Side-chain choices in a nanobody against a stress-response A/B barrel protein

The target is a stress-response A/B barrel domain-containing protein from Pseudomonadota: MIRQITLIRFKPKVGTDQIQAMTDGFNGLANIIPTVSRFEFGPDLEIREDTWDYALVIDFPGEEALFAYRDHPTHLSFVDRFMPLIDEVARVQYLVE

The starting binder is a nanobody (VHH): QWQLVESGGGLVQAGGSLRLSCTASGFLLEDNLNAWYRQTAGNEREWVAFITEDGDTDYAKSVKGRFTISRDNAKNTVYLQMNSLKPEDTAVYYCATAIENSRLGFGGLYWGQGTPVTVSS

Here is the predicted structure of the unmutated complex.
């Protein structure tokens, strides 16, 4: 499997209602990945300074599923809707059992 | 310069049909995934149908069996045939094409202007 970890830093004026709307949207996105074993997301706990604001972890069965998700029209319109809230993204993809 | 122009929207009674068209200029629709979306007042745009470069199609559950997406490569035009229309299908319909998006490494969409469809009961 391929594990993708995505970290998000929001723009300064982004409020909790906007973050909740994005979280609600993520709840719907898991349905477009054929064999999702992990689709986890949530805001940072703010326990420590210098942390990212939000995390997403997705396990894809393979590279084909990763690109099918990325390019799916539901994901593309989700990104179009929520991209304006996002300042920075960090991303890594690695193999897991 | 890229352009997507929708046409064919209008007022129709429930049970009726409309055919939407979306013509591209500046690029070839056949090289990209093409999709229709719709938006009702106060809501986000929702996906309706897509057609891939290879001609594979898929549909949102709410329209499956009633709507058909197709593409005419010679005319550089994608269509949405909408049959058995319901009042719930009332929306502004948008043509969109998947593009590479350099911002933050996400995929992107290039949008048309939209064409309004009203289905009266």
């Amino acid at each position: 499997m391929i594990r993708q970890i995505t970290l998000i830093r929001f723009k300064p004026k982004v409020g909790t209602d906007q973050i909740q709307a994005m979280t609600d949207g993520f709840n719907g996105l898991a349905n477009i990945i054929p064999t999702v074993s992990r689709f986890e997301f949530g805001p940072d706990l703010e326990i420590r300074e210098d942390t990212w604001d939000y995390a997403l972890v997705i396990d894809f069965p393979g590279e084909e599923a990763l690109f099918a998700y990325r390019d799916h029209p539901t994901h593309l319109s989700f990104v179009d809707r929520f991209m304006p809230l996002i300042d920075e993204v960090a991303r890594v993809q690695y193999l897991v059992e | 310069q890229w352009q997507l122009v929708e046409s064919g929207g209008g007022l129709v009674q429930a049970g009726g049909s409309l055919r939407l068209s979306c013509t591209a200029s500046g690029f070839l629709l056949e090289d990209n995934l093409n999709a229709w979306y719709r938006q009702t007042a106060g809501n986000e745009r929702e996906w309706v149908a897509f057609i891939t470069e290879d001609g594979d199609t898929d549909y949102a559950k709410s329209v499956k069996g009633r709507f058909t997406i197709s593409r005419d490569n010679a005319k550089n035009t994608v269509y949405l045939q909408m049959n058995s229309l319901k009042p719930e299908d009332t929306a502004v319909y948008y043509c969109a094409t998947a593009i590479e998006n350099s911002r933050l490494g996400f995929g992107g969409l290039y949008w048309g202007q939209g064409t309004p469809v009203t289905v009266s009961s």

Much of the site on the target is helical, comprising Arg70, Asp71, Pro73, Thr74, Leu76, Ser77, Val79, Asp80, Arg81 and Met83. The target's loops add His72 and Ile86, and its strand residues Asp87, Glu88, Val89 and Arg91 complete the surface. Numbering is sequential along each chain and follows no antibody scheme. All structures and binding outcomes here are computed, not measured.

Round 1 applies L109T to the starting design, the current lead. In the binder's CDR3 loop, Leu109 rests against the target's Leu76 and Ser77. Does the variant retain less predicted affinity than the lead?

Prediction: Yes, far less. No reliable bound arrangement emerges. Threonine is shorter and more polar than leucine, and probably cannot cover the same stretch of helix.

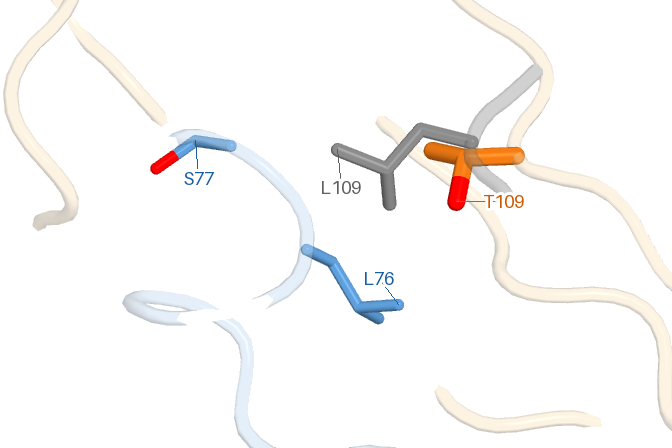
L109T is overlaid on the earlier pose, with the old side chain gray, the new one orange, and target residues Leu76 and Ser77 blue. The close-ups each come from a single predicted structure, whose polar contacts are dashed; the text counts only contacts that most of the models share.

Round 2 makes F50I in CDR2, where Phe50 lies against the target's Pro73. What does this do to the modelled affinity?

Prediction: It raises it, and the F50I variant becomes the current lead. Ile50 still meets Pro73. The binder's Leu33 now reaches target Asp71, its Ala98 meets target Leu76, and its Leu109 backbone hydrogen-bonds to target Asp80. Binder Arg103 loses hydrogen bonds to the target backbone at Met83 and Ile86, but also escapes the like charge of target Lys11. A smaller side chain that remains hydrophobic may let neighboring residues settle closer.

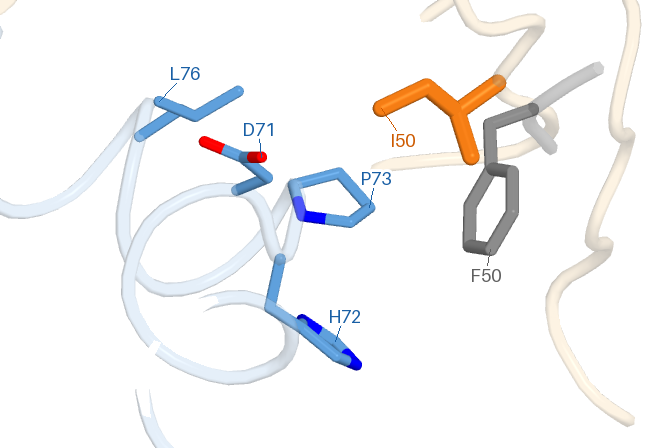
F50I is shown with target residues Asp71, His72, Pro73 and Leu76.

Round 3 tries L33S in CDR1, replacing the leucine that touches the target's Asp71. Where does this variant land relative to the current lead?

Prediction: Far below it. The binder cannot be placed with confidence. Serine could in principle hydrogen-bond to aspartate, but leucine's nonpolar bulk seems to matter more here.

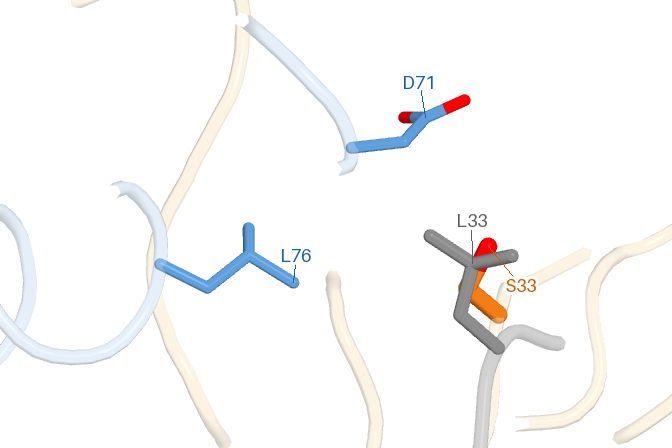
L33S is shown beside target residues Asp71 and Leu76.

Round 4 brings F106G to CDR3, where Phe106 leans on the target's Val79. Would the nanobody be expected to bind better or worse?

Prediction: Much worse, with no dependable model of the complex. Removing the side chain probably leaves a hydrophobic patch uncovered and makes the loop more flexible.

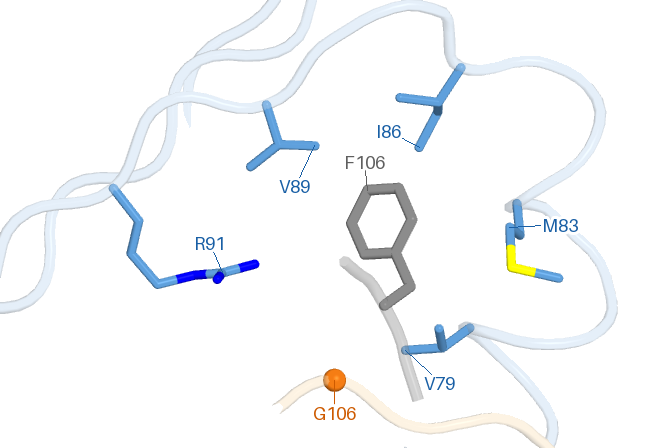
F106G is overlaid on the earlier pose near target Val79, Met83, Ile86, Val89 and Arg91.

Round 5 tests I50N, changing the CDR2 isoleucine that sits on the target's Pro73. Is the computed affinity lower than the current lead's?

Prediction: Yes, much lower, and the binder's placement becomes uncertain. Asparagine is close to isoleucine in size but polar, which suggests that the proline ring favors a nonpolar partner.

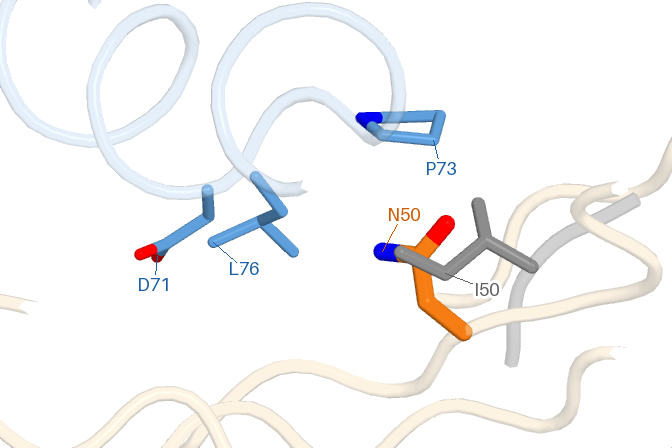
I50N appears with target residues Asp71, Pro73 and Leu76.

Round 6 introduces G108N in CDR3, where Gly108 only grazes the target's Asp80. What happens to the predicted affinity?

Prediction: Nothing meaningful, so the lead keeps glycine. Asn108 just brushes target Met83, and the hydrogen bond from the binder's Leu109 backbone to Asp80 disappears. This position apparently has room for asparagine but gives it little to do.

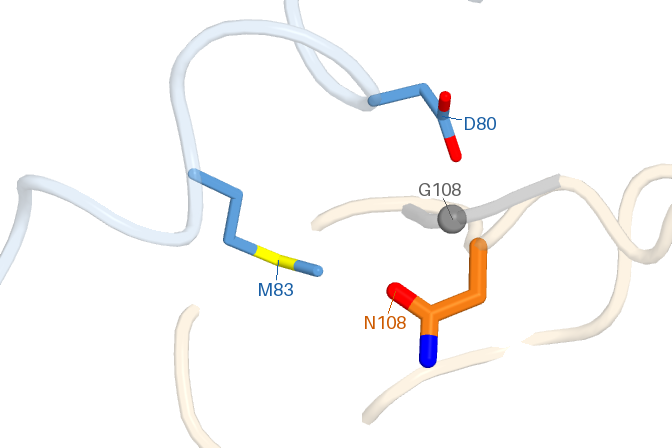
G108N is shown near target residues Asp80 and Met83.

Round 7 makes L33W, exchanging the CDR1 leucine against the target's Asp71 for tryptophan. Where does the variant rank beside the current lead?

Prediction: Far below it, without a convincing bound structure. The double ring may be too large for the space. Together with the serine result, this points to a need for a particular size and shape.

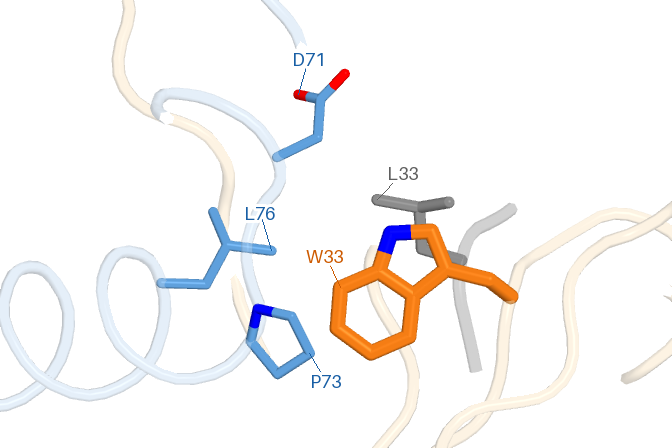
L33W is drawn with target residues Asp71, Pro73 and Leu76.

Round 8 tries L33R, putting a positive charge where the binder's Leu33 meets the target's Asp71. Should predicted binding be better or worse?

Prediction: Far worse. The complex is too uncertain to support any salt bridge. Arginine's long, charged side chain probably fits poorly in a space that suits leucine, even with an opposite charge nearby.

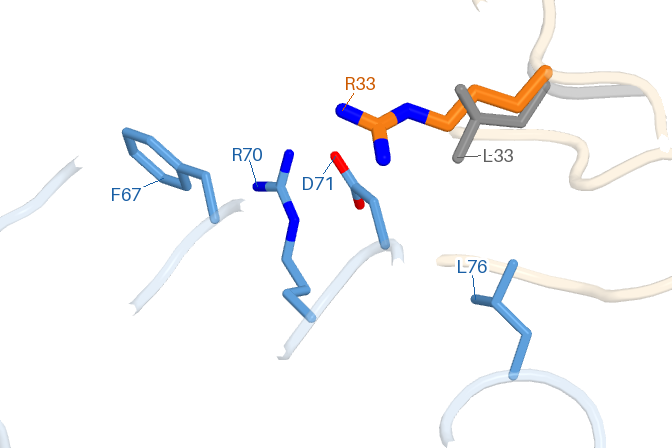
L33R is overlaid on the earlier pose beside target Phe67, Arg70, Asp71 and Leu76.

Round 9 tests L109N in CDR3. In the current lead, Leu109 contacts the target's Leu76, Ser77 and Asp80, and its backbone hydrogen-bonds to that aspartate. Does the variant hold less modelled affinity?

Prediction: Yes, far less, and no trustworthy pose remains. Asparagine offers the same backbone groups, so the likely cause is the loss of leucine's hydrophobic surface.

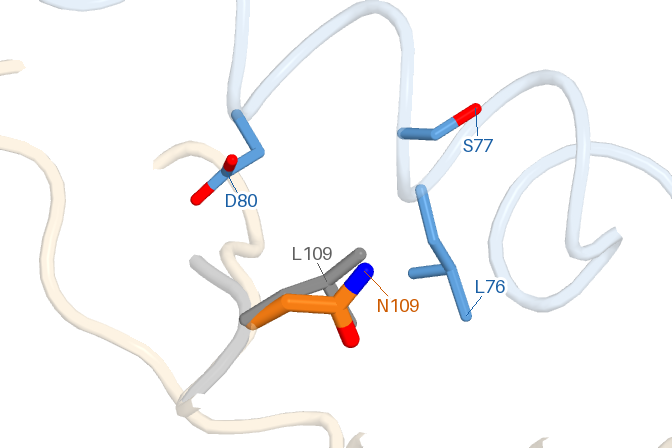
L109N is placed on the earlier pose with target Leu76, Ser77 and Asp80.

Round 10 applies L109K to the same binder leucine, which lies across target Leu76, Ser77 and Asp80. What does lysine do to the expected affinity?

Prediction: It lowers it sharply, leaving the binding geometry unresolved. Burying a charge near the target's Leu76 may cost more than any attraction to Asp80 could repay.

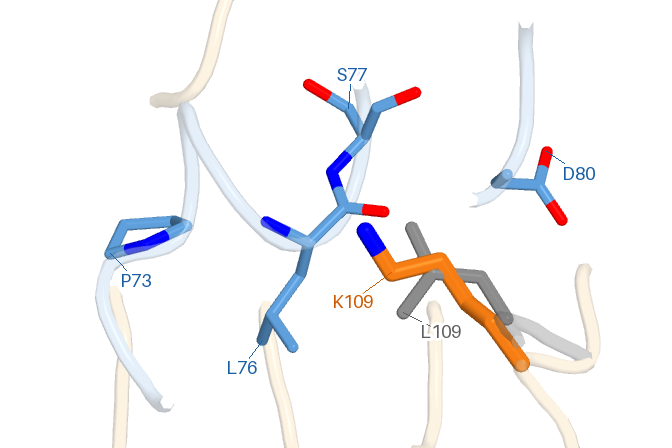
L109K is overlaid on the earlier pose with target Pro73, Leu76, Ser77 and Asp80.

Round 11 makes L33P at the CDR1 contact with the target's Asp71. Where does this variant fall relative to the current lead?

Prediction: Far below it, with no well-defined complex. Proline is nonpolar, but it lacks leucine's reach and restricts the backbone. Either feature could upset the fit.

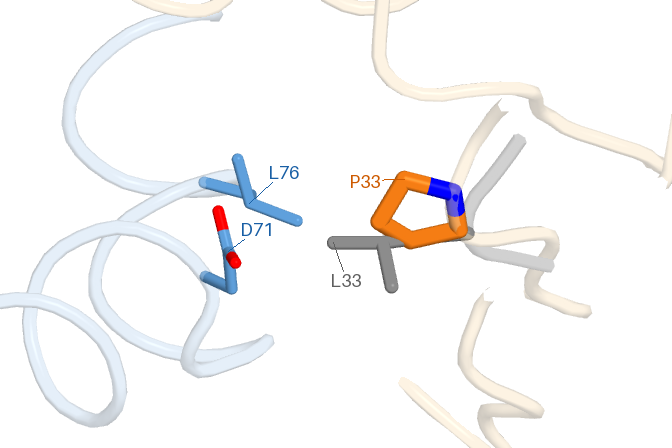
L33P appears beside target residues Asp71 and Leu76.

Round 12 tries L109Y, setting an aromatic ring where the CDR3 leucine meets target Leu76, Ser77 and Asp80. Would modelled binding be better or worse?

Prediction: Much worse, and the binder's position is in doubt. Tyrosine has ample nonpolar surface, but its long, rigid ring probably crowds the helix.

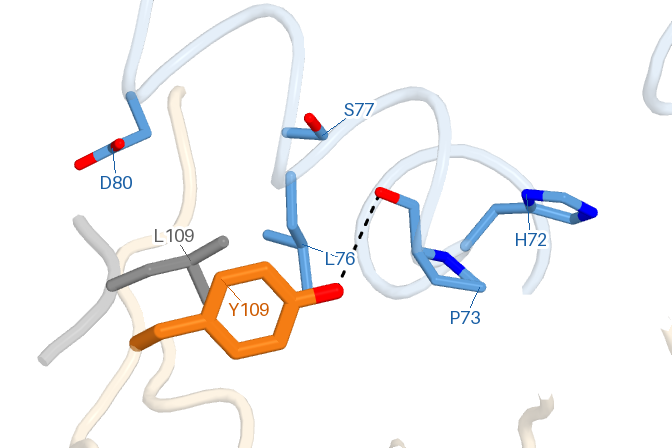
L109Y is shown with target residues His72, Pro73, Leu76, Ser77 and Asp80.

Round 13 introduces L33H in CDR1, again replacing the leucine next to the target's Asp71. Does the variant retain less predicted affinity than the current lead?

Prediction: Yes, it retains less. His33 keeps the Asp71 contact, but binder Ala98 leaves target Leu76, and binder Leu109 loses its backbone hydrogen bond to target Asp80. Histidine's roughly similar size may explain why the drop is milder than with serine, tryptophan, arginine or proline, while its flat, polar ring still seems to disturb the surrounding fit.

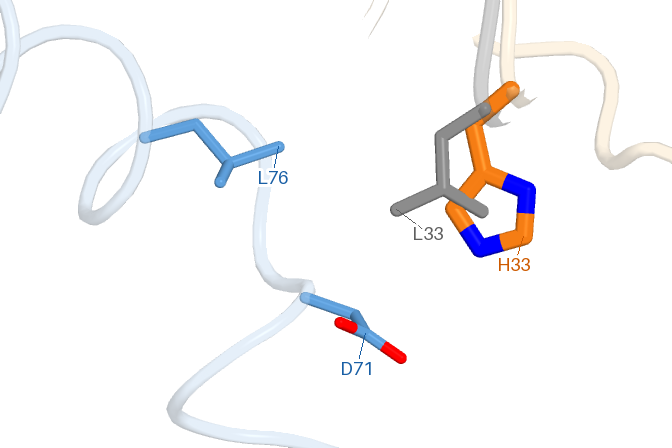
L33H is drawn with target residues Asp71 and Leu76.

Round 14 tests L109R at the CDR3 contact with target Leu76, Ser77 and Asp80. How does the computed affinity respond?

Prediction: It falls steeply, and no credible pose is found. Arginine fares like threonine, asparagine, lysine and tyrosine, suggesting that this position needs both leucine's shape and its hydrophobicity.

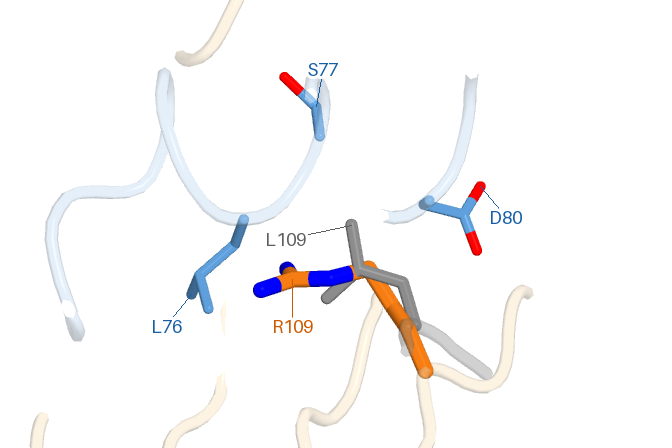
L109R is placed on the earlier pose near target Leu76, Ser77 and Asp80.

Round 15 makes G107R in CDR3, where Gly107 has only a glancing contact with the target's Val79. Where does the variant land against the current lead?

Prediction: Above it, so G107R joins F50I in the lead. Arg107 forms a salt bridge with target Asp71 and lies against target Arg70, despite their like charges. The binder also gains contacts from its Leu33 to target Leu76 and from its Asn101 to target Met83, while its Arg103 hydrogen-bonds to the target backbone at Asp87. The salt bridge and added contacts plausibly outweigh the repulsion.

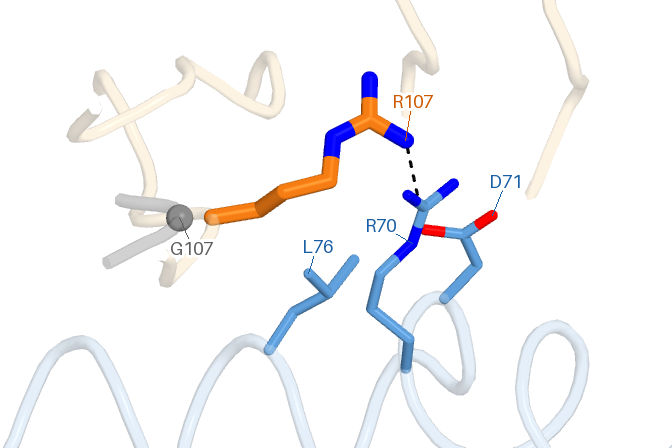
G107R is shown with target residues Arg70, Asp71 and Leu76.

Round 16 tries N101L in CDR3, where Asn101 now touches the target's Met83. Would the nanobody be predicted to bind better or worse?

Prediction: Neither; it should be similar, and the lead keeps asparagine. Leu101 has no consistent target contact, and binder Leu33 no longer reaches target Leu76. Neither lost contact appears to be essential.

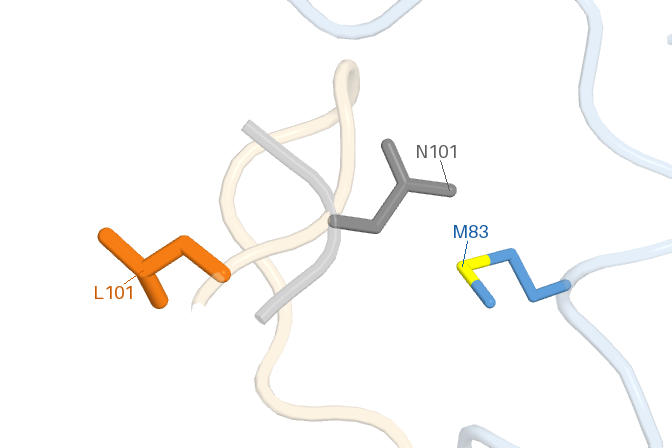
N101L is shown near target residue Met83.

Round 17 applies A98F to CDR3, where the methyl group of Ala98 meets the target's Leu76. Is less affinity expected than for the current lead?

Prediction: Yes, far less, with no reliable placement on the target. Alanine probably fills a tight gap that cannot take a phenyl ring.

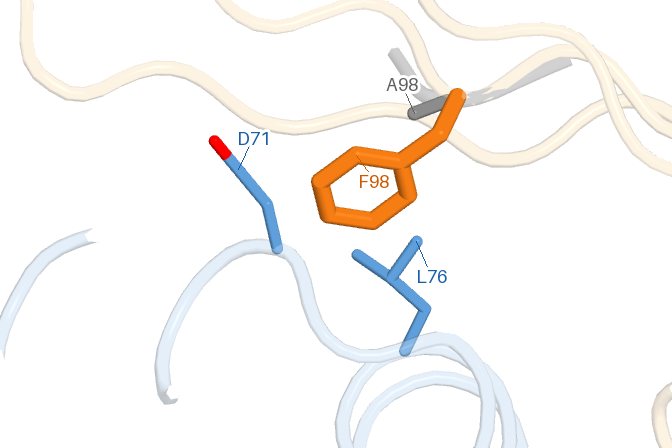
A98F is overlaid on the earlier pose beside target Asp71 and Leu76.

Round 18 tests F106L in CDR3. In the current lead, Phe106 rests on the target's Val79, Met83 and Val89. What does the edit do to the predicted affinity?

Prediction: It raises it greatly, and F106L is carried forward. Leu106 keeps the Val79 and Met83 contacts but gives up Val89. The backbone of binder Gly105 now hydrogen-bonds to target Arg91, and binder Arg107 hydrogen-bonds to the backbone of target Arg70. Leucine seems to preserve the hydrophobic cover that glycine lacks while letting the loop sit better than phenylalanine does.

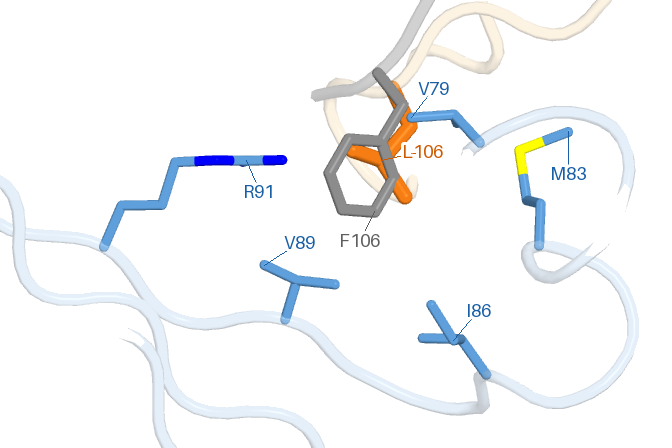
F106L appears with target residues Val79, Met83, Ile86, Val89 and Arg91.

Round 19 makes A98Y, replacing the CDR3 alanine against the target's Leu76. Where does this variant stand relative to the current lead?

Prediction: Far below it, and the bound arrangement is again uncertain. Tyrosine behaves like phenylalanine here, which supports the idea that space is limited.

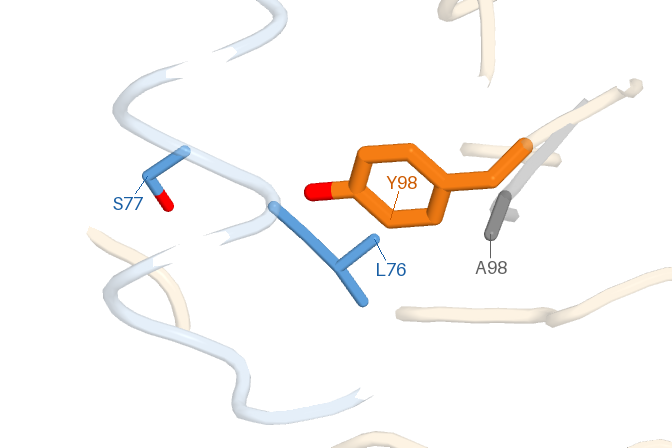
A98Y is shown beside target residues Leu76 and Ser77.

The best design overall carries F50I, F106L and G107R, and is predicted to bind far better than the starting nanobody: QWQLVESGGGLVQAGGSLRLSCTASGFLLEDNLNAWYRQTAGNEREWVAIITEDGDTDYAKSVKGRFTISRDNAKNTVYLQMNSLKPEDTAVYYCATAIENSRLGLRGLYWGQGTPVTVSS

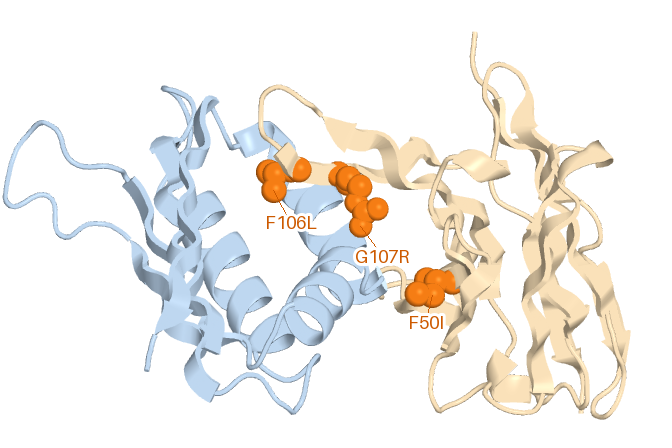
The final complex shows the target in pale blue and the binder in pale orange, with side chains that differ from the start as orange spheres.

Against this target, the predictions favor medium-sized aliphatic side chains along the helical surface. The binder's Ile50 covers target Pro73, its Leu33 meets target Asp71 and Leu76, its Leu106 sits on target Val79 and Met83, and its Leu109 spans target Leu76, Ser77 and Asp80. A small residue is favored at binder position 98, and arginine is preferred to glycine at 107, where it can pair with target Asp71.

Several unedited positions support this core in the model, though their individual importance is untested. In the binder's framework, Tyr37 and Trp47 flank target Pro73, Glu44 forms a salt bridge with target Arg81, and Trp111 hydrogen-bonds to target Asp80. In CDR3, the stretch from Arg103 to Gly105 hydrogen-bonds to the target strand at Asp87 and Arg91, with Leu104 nestled among target Met83, Ile86, Glu88 and Val89. Binder positions 101 and 108 each tolerate the substitution tried.

The predictions argue against aromatic rings at binder position 98, asparagine at 50, glycine at 106 and proline at 33. They also disfavor polar, charged or bulky aromatic replacements for the binder's Leu33 and Leu109, even where a nearby target aspartate makes a positive charge look attractive.